Tuning a minibinder against a DUF2750 protein

The starting design is a 64-residue minibinder that lays one strand alongside a strand of its target, a DUF2750 domain-containing protein from Pseudomonadota. All structures and binding effects here are computed predictions, not measurements.

Target: MTTQHPLLQMNAFERLEASVELIKTSGKLFILKDEHGCVMLTTDDEDGIPVWPESSLALLWATEDWSDCEAMEISTKDFLTKWVGGMTQDNLTVMICPVPGEEGEVMEPEEFAQQI

Starting binder: SDRDDYPFSIEFSEENAERFRGARVRRIVEREGYYRVFIEHKGRVYNFIAEDEEELEELLRILQ

The two are predicted to dock like this:
């Protein structure tokens, strides 16, 4: 398929809105992982976990130095019950649907959980 | 356990720590009975679990 994913034409806020709707509909989201665990990214003051509504969007990052990463599906039930509390306790944020060259919106885990 | 469900953690061992020599320690979070140590290595953030202060000190020594 050579057609770009529609979210690639959106800005960060639009990707957040679209991602929330996709995740609500599918009941799942995706992260990246390597052999040592899930990929986390830094901002100036915070660490966060990037999440995507579809594995194909996460896998855009799995090139070059990140080619060892793979997408991992997490059901919304598991995210809400197993990830949100720990992320909050560890002061981690969620970064929604970053794409190569463009960051995603950053959100507190509990706030994101309320939307999906 | 919450140690495996979120986020995936690296248990301390000398071998595991050596793989990350030179990583920058970003922060250390004390949980009940253990430490989570967040490090930055080659553009990615990981976390180690150190079971006590002795493991924490040894981890930090190896990462330097």
């Amino acid at each position: 398929m050579t057609t770009q994913h529609p979210l690639l034409q959106m800005n960060a806020f639009e990707r957040l809105e679209a991602s929330v709707e996709l995740i609500k509909t599918s009941g799942k989201l995706f992260i990246l992982k390597d052999e040592h665990g899930c990929v986390m990214l830094t901002t100036d003051d915070e660490d966060g976990i990037p999440v995507w509504p579809e594995s194909s969007l996460a896998l855009l990052w799995a090139t070059e130095d990140w080619s060892d990463c793979e997408a991992m599906e997490i059901s919304t039930k598991d995210f809400l019950t197993k990830w949100v509390g720990g992320m909050t306790q560890d002061n981690l944020t969620v970064m929604i649907c970053p794409v190569p060259g463009e960051e995603g919106e950053v959100m507190e885990p509990e706030e994101f959980a309320q939307q999906i | 356990s919450d140690r495996d469900d979120y986020p995936f953690s690296i248990e301390f061992s000398e071998e595991n720590a050596e793989r990350f020599r030179g990583a920058r320690v970003r922060r250390i979070v004390e949980r009940e009975g253990y430490y989570r140590v967040f490090i930055e290595h080659k553009g990615r953030v990981y976390n180690f679990i150190a079971e006590d202060e002795e493991e924490l000190e040894e981890l930090l020594r190896i990462l330097q």

The binder's Val45 pairs backbone to backbone with the target's Met40. Nearby, binder arginines meet target aspartates, while Tyr6, in the binder's N-terminal loop, settles into a largely hydrophobic target pocket formed by Ile49, Trp83, Gly86, Met87, Asp90 and Leu92. This design is the current lead until a mutant outranks it.

What do I10F, E14L and R31L do? Ile10 rests on target His36, Glu14 has no steady contact, and Arg31 lies against target Gln89 and salt-bridges Asp90. Result: the mutant ranks about the same and is set aside. Phe10 and Leu31 keep the packing. The lost salt bridge may be dispensable, or offset by a new one between binder Asp5 and target Lys82.

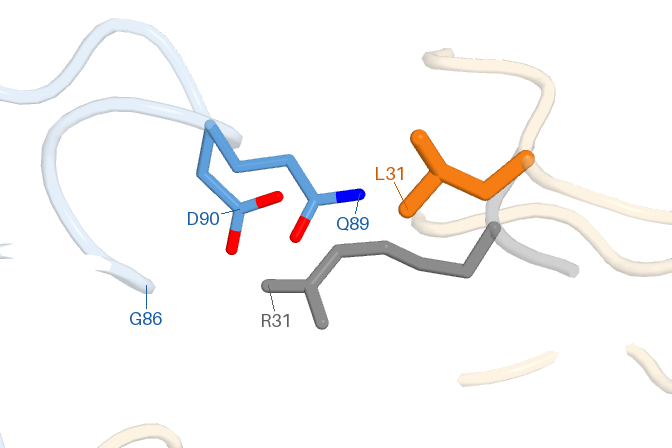
R31L beside target Gln89 and Asp90, with the old side chain gray, the new one orange and target residues blue. In every panel, a dashed line is a polar contact in that particular model; the description keeps to bonds found in a majority of the models.

How do D5E, S9Y, N47E and E53R fare? Asp5 grazes target Lys82 and Asn47 grazes target Met40; the others have no steady partner. Result: the rank is essentially unchanged, and so is the lead. Glu5 packs against target Lys82 and Tyr9 brushes His36, but Glu47 brings negative charge near target Asp90, so small effects may cancel.

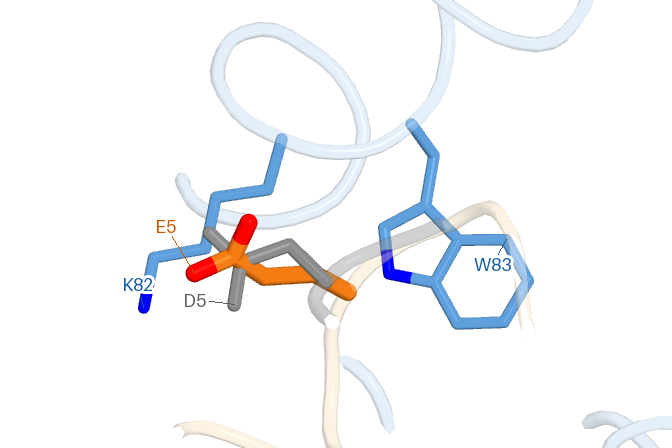
D5E with target Lys82 and Trp83.

What about R27Y, V29H, R31S and R44H? Arg27 salt-bridges target Asp47, Val29 skims Gln89 and Asp90, and Arg31 pairs with Asp90. Arg44 bridges target Asp34 and Asp68, lies on Trp66 and hydrogen-bonds to Asp65's backbone. Result: this is a far poorer predicted binder, with no reliable placement on the target. Removing so much positive charge opposite an acidic surface is a likely cause.

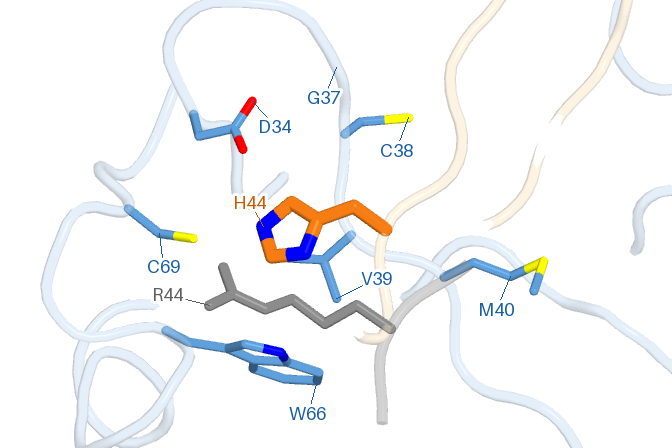
R44H among target Asp34, Val39 and Trp66.

Where do Y6F, F8R, R27E and R44L leave the design? Tyr6 hydrogen-bonds to target Gly86 and Asp90, Phe8 touches target Lys33, Gly37 and Met72, and both arginines pair with aspartates. Result: it ranks far lower, and its position becomes uncertain. Losing the tyrosine hydroxyl, reversing a charge near target Asp47 and removing Arg44 could each contribute.

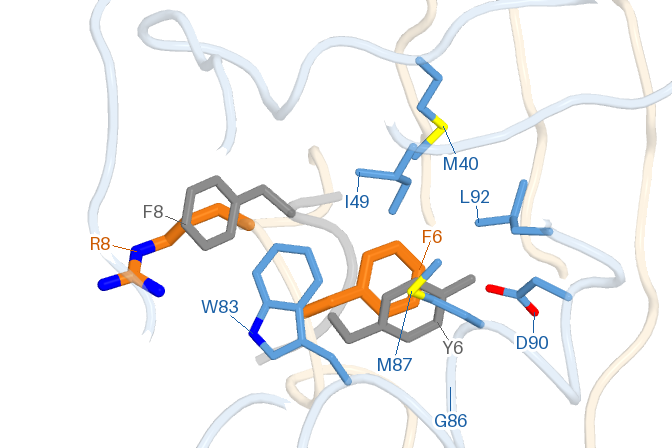
Y6F and F8R near target Met40, Trp83 and Asp90.

What comes of F8Y, R26E and D52S? Phe8 lies by target Lys33, Gly37 and Met72, Arg26 packs on target Thr42 and salt-bridges Asp47, and Asp52 makes no steady contact. Result: the mutant ranks higher and becomes the current lead. Tyr8 shifts onto target Cys38 and Trp83, while Glu26 hydrogen-bonds to Thr42 but sits near the like-charged Asp47. The ring's new seat plausibly outweighs that repulsion.

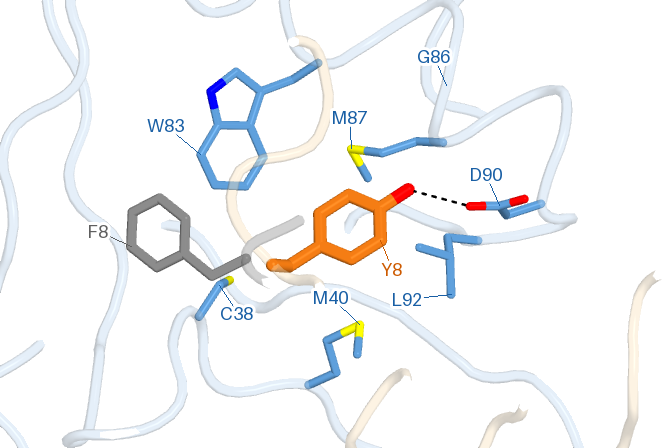
F8Y with target Cys38, Trp83 and Asp90.

How does the lead respond to F20Y, E26A and R44M? Phe20 leans on target His36, Glu26 bonds to target Thr42, and Arg44 holds its aspartates while packing on target Val39 and Trp66. Result: the mutant ranks far worse and has no dependable binding geometry. Methionine offers length without charge, so the loss of Arg44's salt bridges is one suspect.

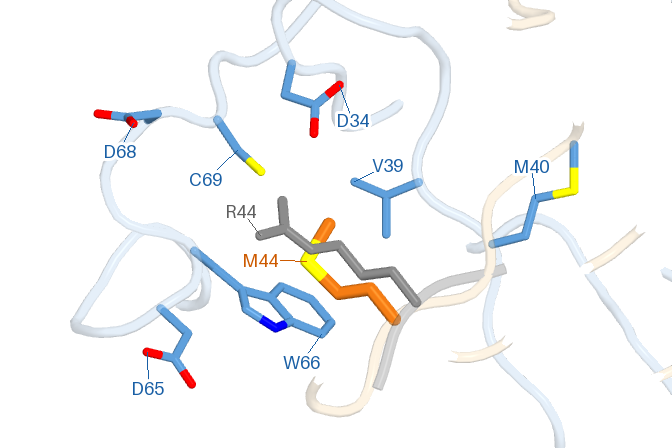
R44M near target Asp34, Trp66 and Asp68.

What happens with D5N, I10L, E26R and R44Y? Asp5 brushes target Lys82 and Trp83, Ile10 touches His36, Glu26 bonds to Thr42, and Arg44 spans Asp34 and Asp68. Result: a much poorer predicted binder, again without a trustworthy placement. Every mutant lacking Arg44 so far has gone this way, which implicates that position without isolating it.

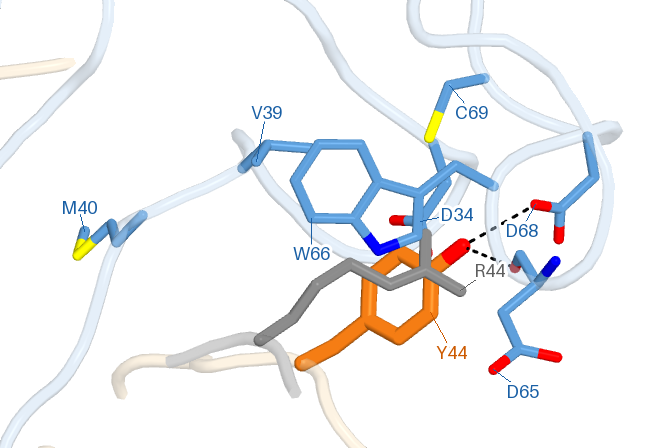
R44Y near target Asp34, Trp66 and Asp68.

And D5N with E18R, Y34F and R36K? Asp5 only skims the target, Glu18 and Tyr34 have no steady contacts, and Arg36 salt-bridges target Asp90. Result: this is a better predicted binder and takes over as lead. Lys36 keeps the bridge and also packs against target Asp90, while Asn5 stays peripheral. A less negative binder may suit this acidic target.

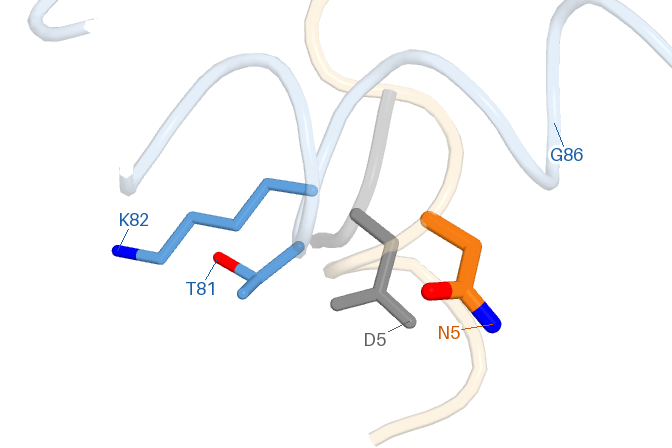
D5N beside target Thr81, Lys82 and Gly86.

What is the effect of Y8W, I10L and V45F? In the current lead, Tyr8 fills the pocket first held by Tyr6, hydrogen-bonding to target Asp90 and the backbone of Gly86 and Met87. Ile10 touches target His36, and Val45 packs on target Met40 and Leu41. Result: the mutant ranks much lower. Trp8 stays in the pocket but loses the backbone bonds, and Phe45 reaches target Thr42. Either larger ring may fit less well.

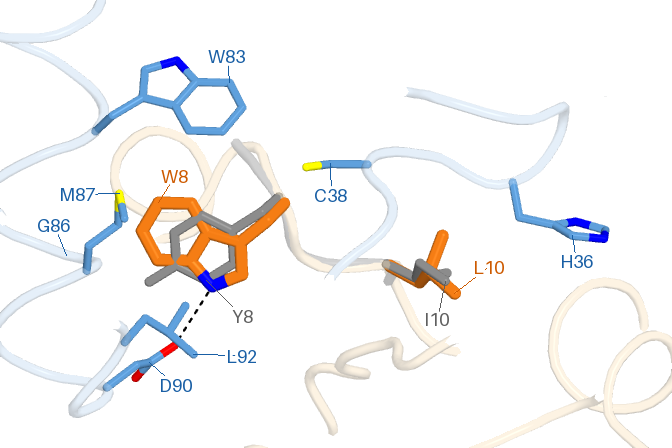
Y8W and I10L with target His36, Trp83 and Asp90.

How do N16R, E26R and E58R compare? Only Glu26 has a steady contact, bonding to target Thr42 close to Asp47. Result: the mutant ranks better, and all three substitutions carry forward. The restored Arg26 packs on target Thr42 and turns repulsion from Asp47 into a salt bridge. That is the visible gain, though the other arginines may help through overall charge.

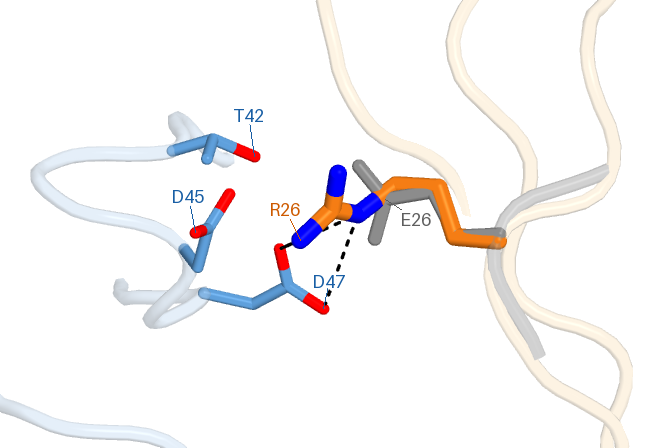
E26R with target Thr42, Asp45 and Asp47.

What follows from I10A, F20D and G43F? Ile10 and Phe20 both rest on target His36, and Gly43 lightly touches target Leu41 and Trp66. Result: the design ranks far worse. Ala10 still touches target His36 and Asp20 hydrogen-bonds to it, but binder Arg19 loses its packing there. Phe43 gains no contact. The histidine may prefer hydrophobic cover, or the binder's loop may need its glycine.

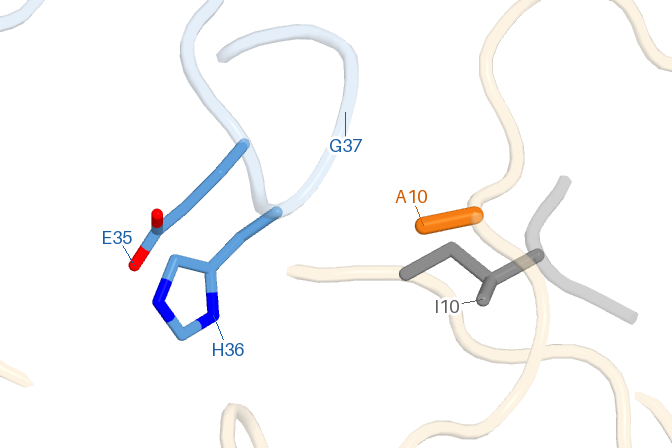
I10A beside target Glu35, His36 and Gly37.

What do F20W, R26Q and N47E bring? Phe20 contacts target His36, Arg26 pairs with target Asp47, and Asn47 skims target Met40 and Asp90. Result: predicted binding is much poorer. Trp20 stays on the histidine, Gln26 bonds to target Thr42 without a salt bridge, and Glu47 approaches target Asp90. An earlier mutant tolerated Glu47, so the lost bridge or bulkier ring may matter more.

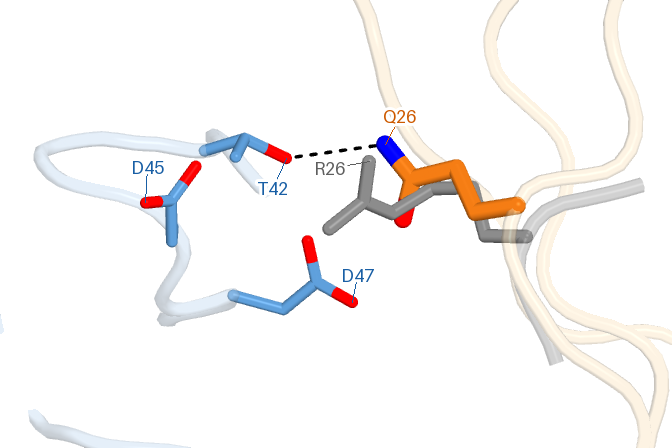
R26Q with target Thr42, Asp45 and Asp47.

How about P7I, Y8N and F38R? Pro7 sits on target Lys82 and Trp83, Tyr8 fills the pocket, and Phe38 covers target Asp90 and Leu92. Result: this mutant falls far below the current lead in rank. Asn8 withdraws toward target Gly37, Cys38 and Met40, while Ile7 touches Trp83, Gly86 and Met87. Arg38 gains a salt bridge to target Asp47, apparently too little to repay the lost ring.

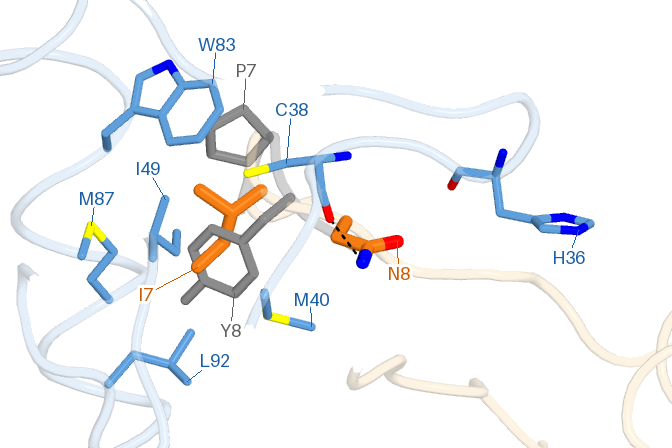
Y8N and P7I near target Cys38, Trp83 and Met87.

Where do P7D, I10V and V45Y land? The old residues touch the target at Lys82 and Trp83, at His36, and at Met40 and Leu41, respectively. Result: the mutant ranks far lower. Asp7 adds a backbone bond to target Lys82, but Val10 scarcely reaches His36 and Tyr45 loses the backbone pairing with Met40. A disturbed strand junction is a plausible explanation.

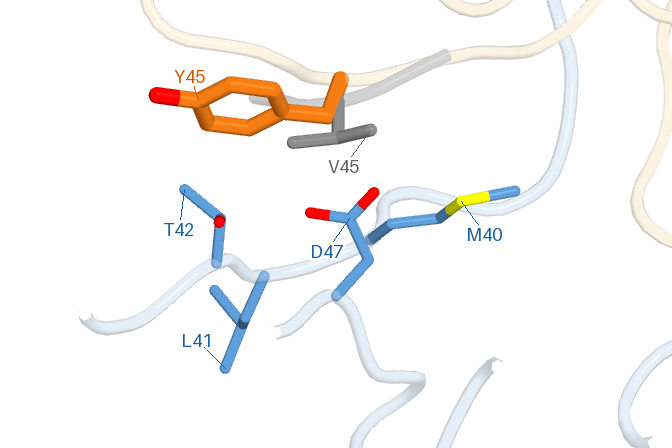
V45Y with target Met40, Leu41 and Thr42.

What changes with Y8F, K36R and N47P? Tyr8 hydrogen-bonds inside the pocket, Lys36 pairs with target Asp90, and Asn47 grazes target Met40 and Asp90. Result: the mutant is a far poorer predicted binder. Phe8, lacking the hydroxyl, moves out to target Gly37, Cys38 and Trp83, and Arg36 keeps its bridge. Pro47 packs on target Met40, but binder Val45 loses its backbone pairing, perhaps because proline distorts the strand.

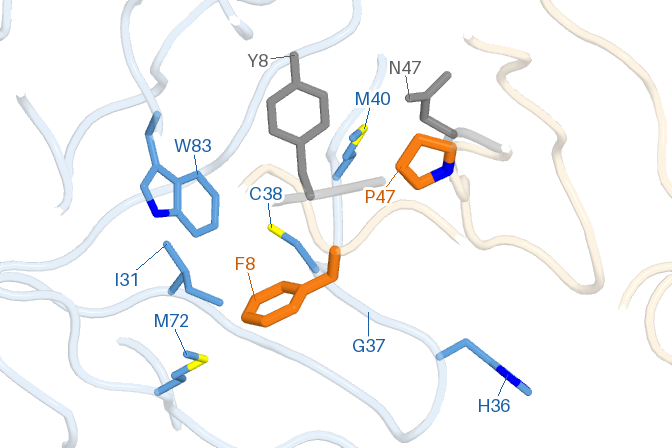
Y8F and N47P near target Cys38, Met40 and Trp83.

How do S1L, R19Y and V45R perform? Ser1 has no steady contact, Arg19 salt-bridges target Glu35 and lies on His36, and Val45 packs on target Met40 and Leu41. Result: the mutant ranks worse. Tyr19 keeps only the histidine contact. Arg45 preserves the strand pairing and reaches target Thr42 and Asp47, but gives up valine's packing, so the new salt bridge seems not to cover the losses.

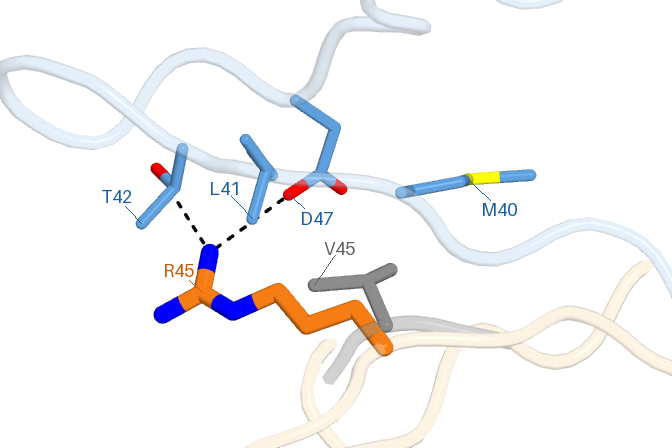
V45R with target Met40, Thr42 and Asp47.

What about Y6Q, R44F and V45M? Tyr6 now touches target Gly86 and Asp90 and bonds to Gln89, while Arg44 holds its aspartates and Val45 pairs with target Met40. Result: the design ranks much worse. Gln6 retains only target Gly86, and Met45 keeps the pairing. Phe44 packs on target Val39, Leu41, Trp66 and Cys69 but forms no salt bridges, suggesting that packing cannot replace charge here.

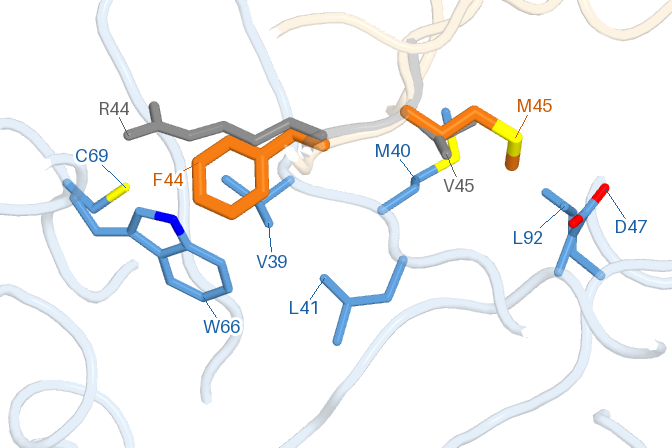
R44F and V45M with target Met40, Leu41 and Trp66.

What do Y6L, S9Q and N47A deliver? Tyr6 contacts target Gly86, Gln89 and Asp90, Ser9 has no steady partner, and Asn47 skims target Met40 and Asp90. Result: the mutant ranks higher and is the new lead. Leu6 touches only target Gly86, Gln9 brushes Asp90, and Ala47 grazes Met40. These sparser contacts do not explain the gain.

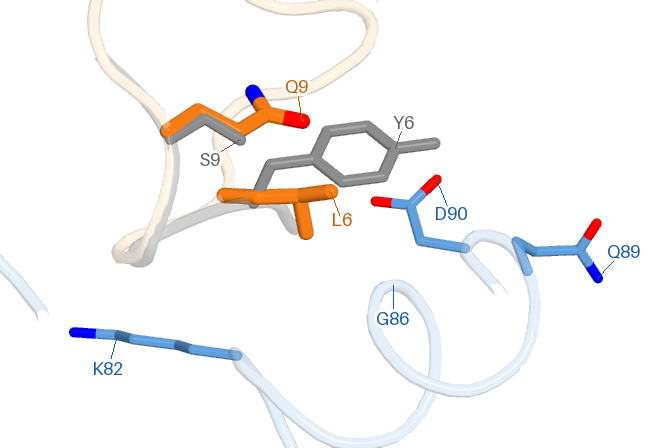
Y6L and S9Q near target Gly86, Gln89 and Asp90.

How do L6V, Y8L and Y46R fare? Leu6 rests on target Gly86, Tyr8 occupies the pocket, and Tyr46 bonds to target Asp34 and packs on His36. Result: predicted binding is far poorer. Leu8 moves out toward target Lys33 and Met72, leaving little Val6 against Trp83 and Met87. Arg46 salt-bridges target Asp34 but loses His36. Emptying the pocket of its tyrosine is probably costly.

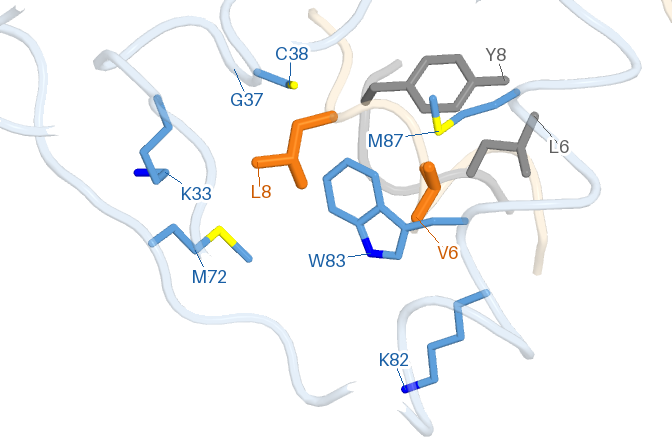
Y8L and L6V with target Lys33, Met72 and Trp83.

The best design overall is the lead that gained Y6L, S9Q and N47A. It ranks far higher than the start, with a confidently modelled interface.

Final binder: SDRDNLPYQIEFSEERARRFRGARVRRIVEREGFYKVFIEHKGRVYAFIAESEEELERLLRILQ

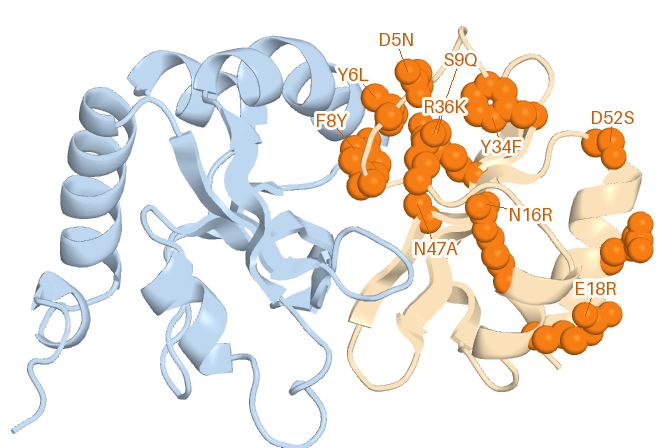
The final complex, with the target pale blue, the binder pale orange and side chains that differ from the start as orange spheres.

What does this target want? Substitutions always came in groups, so individual roles are inferred. The predictions favor tyrosine at binder position 8, with its ring in the target's Trp83 pocket and its hydroxyl available for hydrogen bonds. They favor Arg44 between target Asp34 and Asp68, and compact Val45 where the strands pair at target Met40.

Around that core, they favor positive side chains facing target acids: Arg26 and Arg27 at Asp47, Arg19 at Glu35, and Lys36 at Asp90, where Arg31 appears more expendable. Binder Ile10, Phe20 and Tyr46 give target His36 hydrophobic cover, while positions 5, 6 and 9 allow some variety.

The predictions argue against replacing Tyr8 or Arg44, enlarging Val45, stripping the cover from target His36, or putting proline in the pairing strand. A new salt bridge seems a poor trade when it comes at the expense of that core.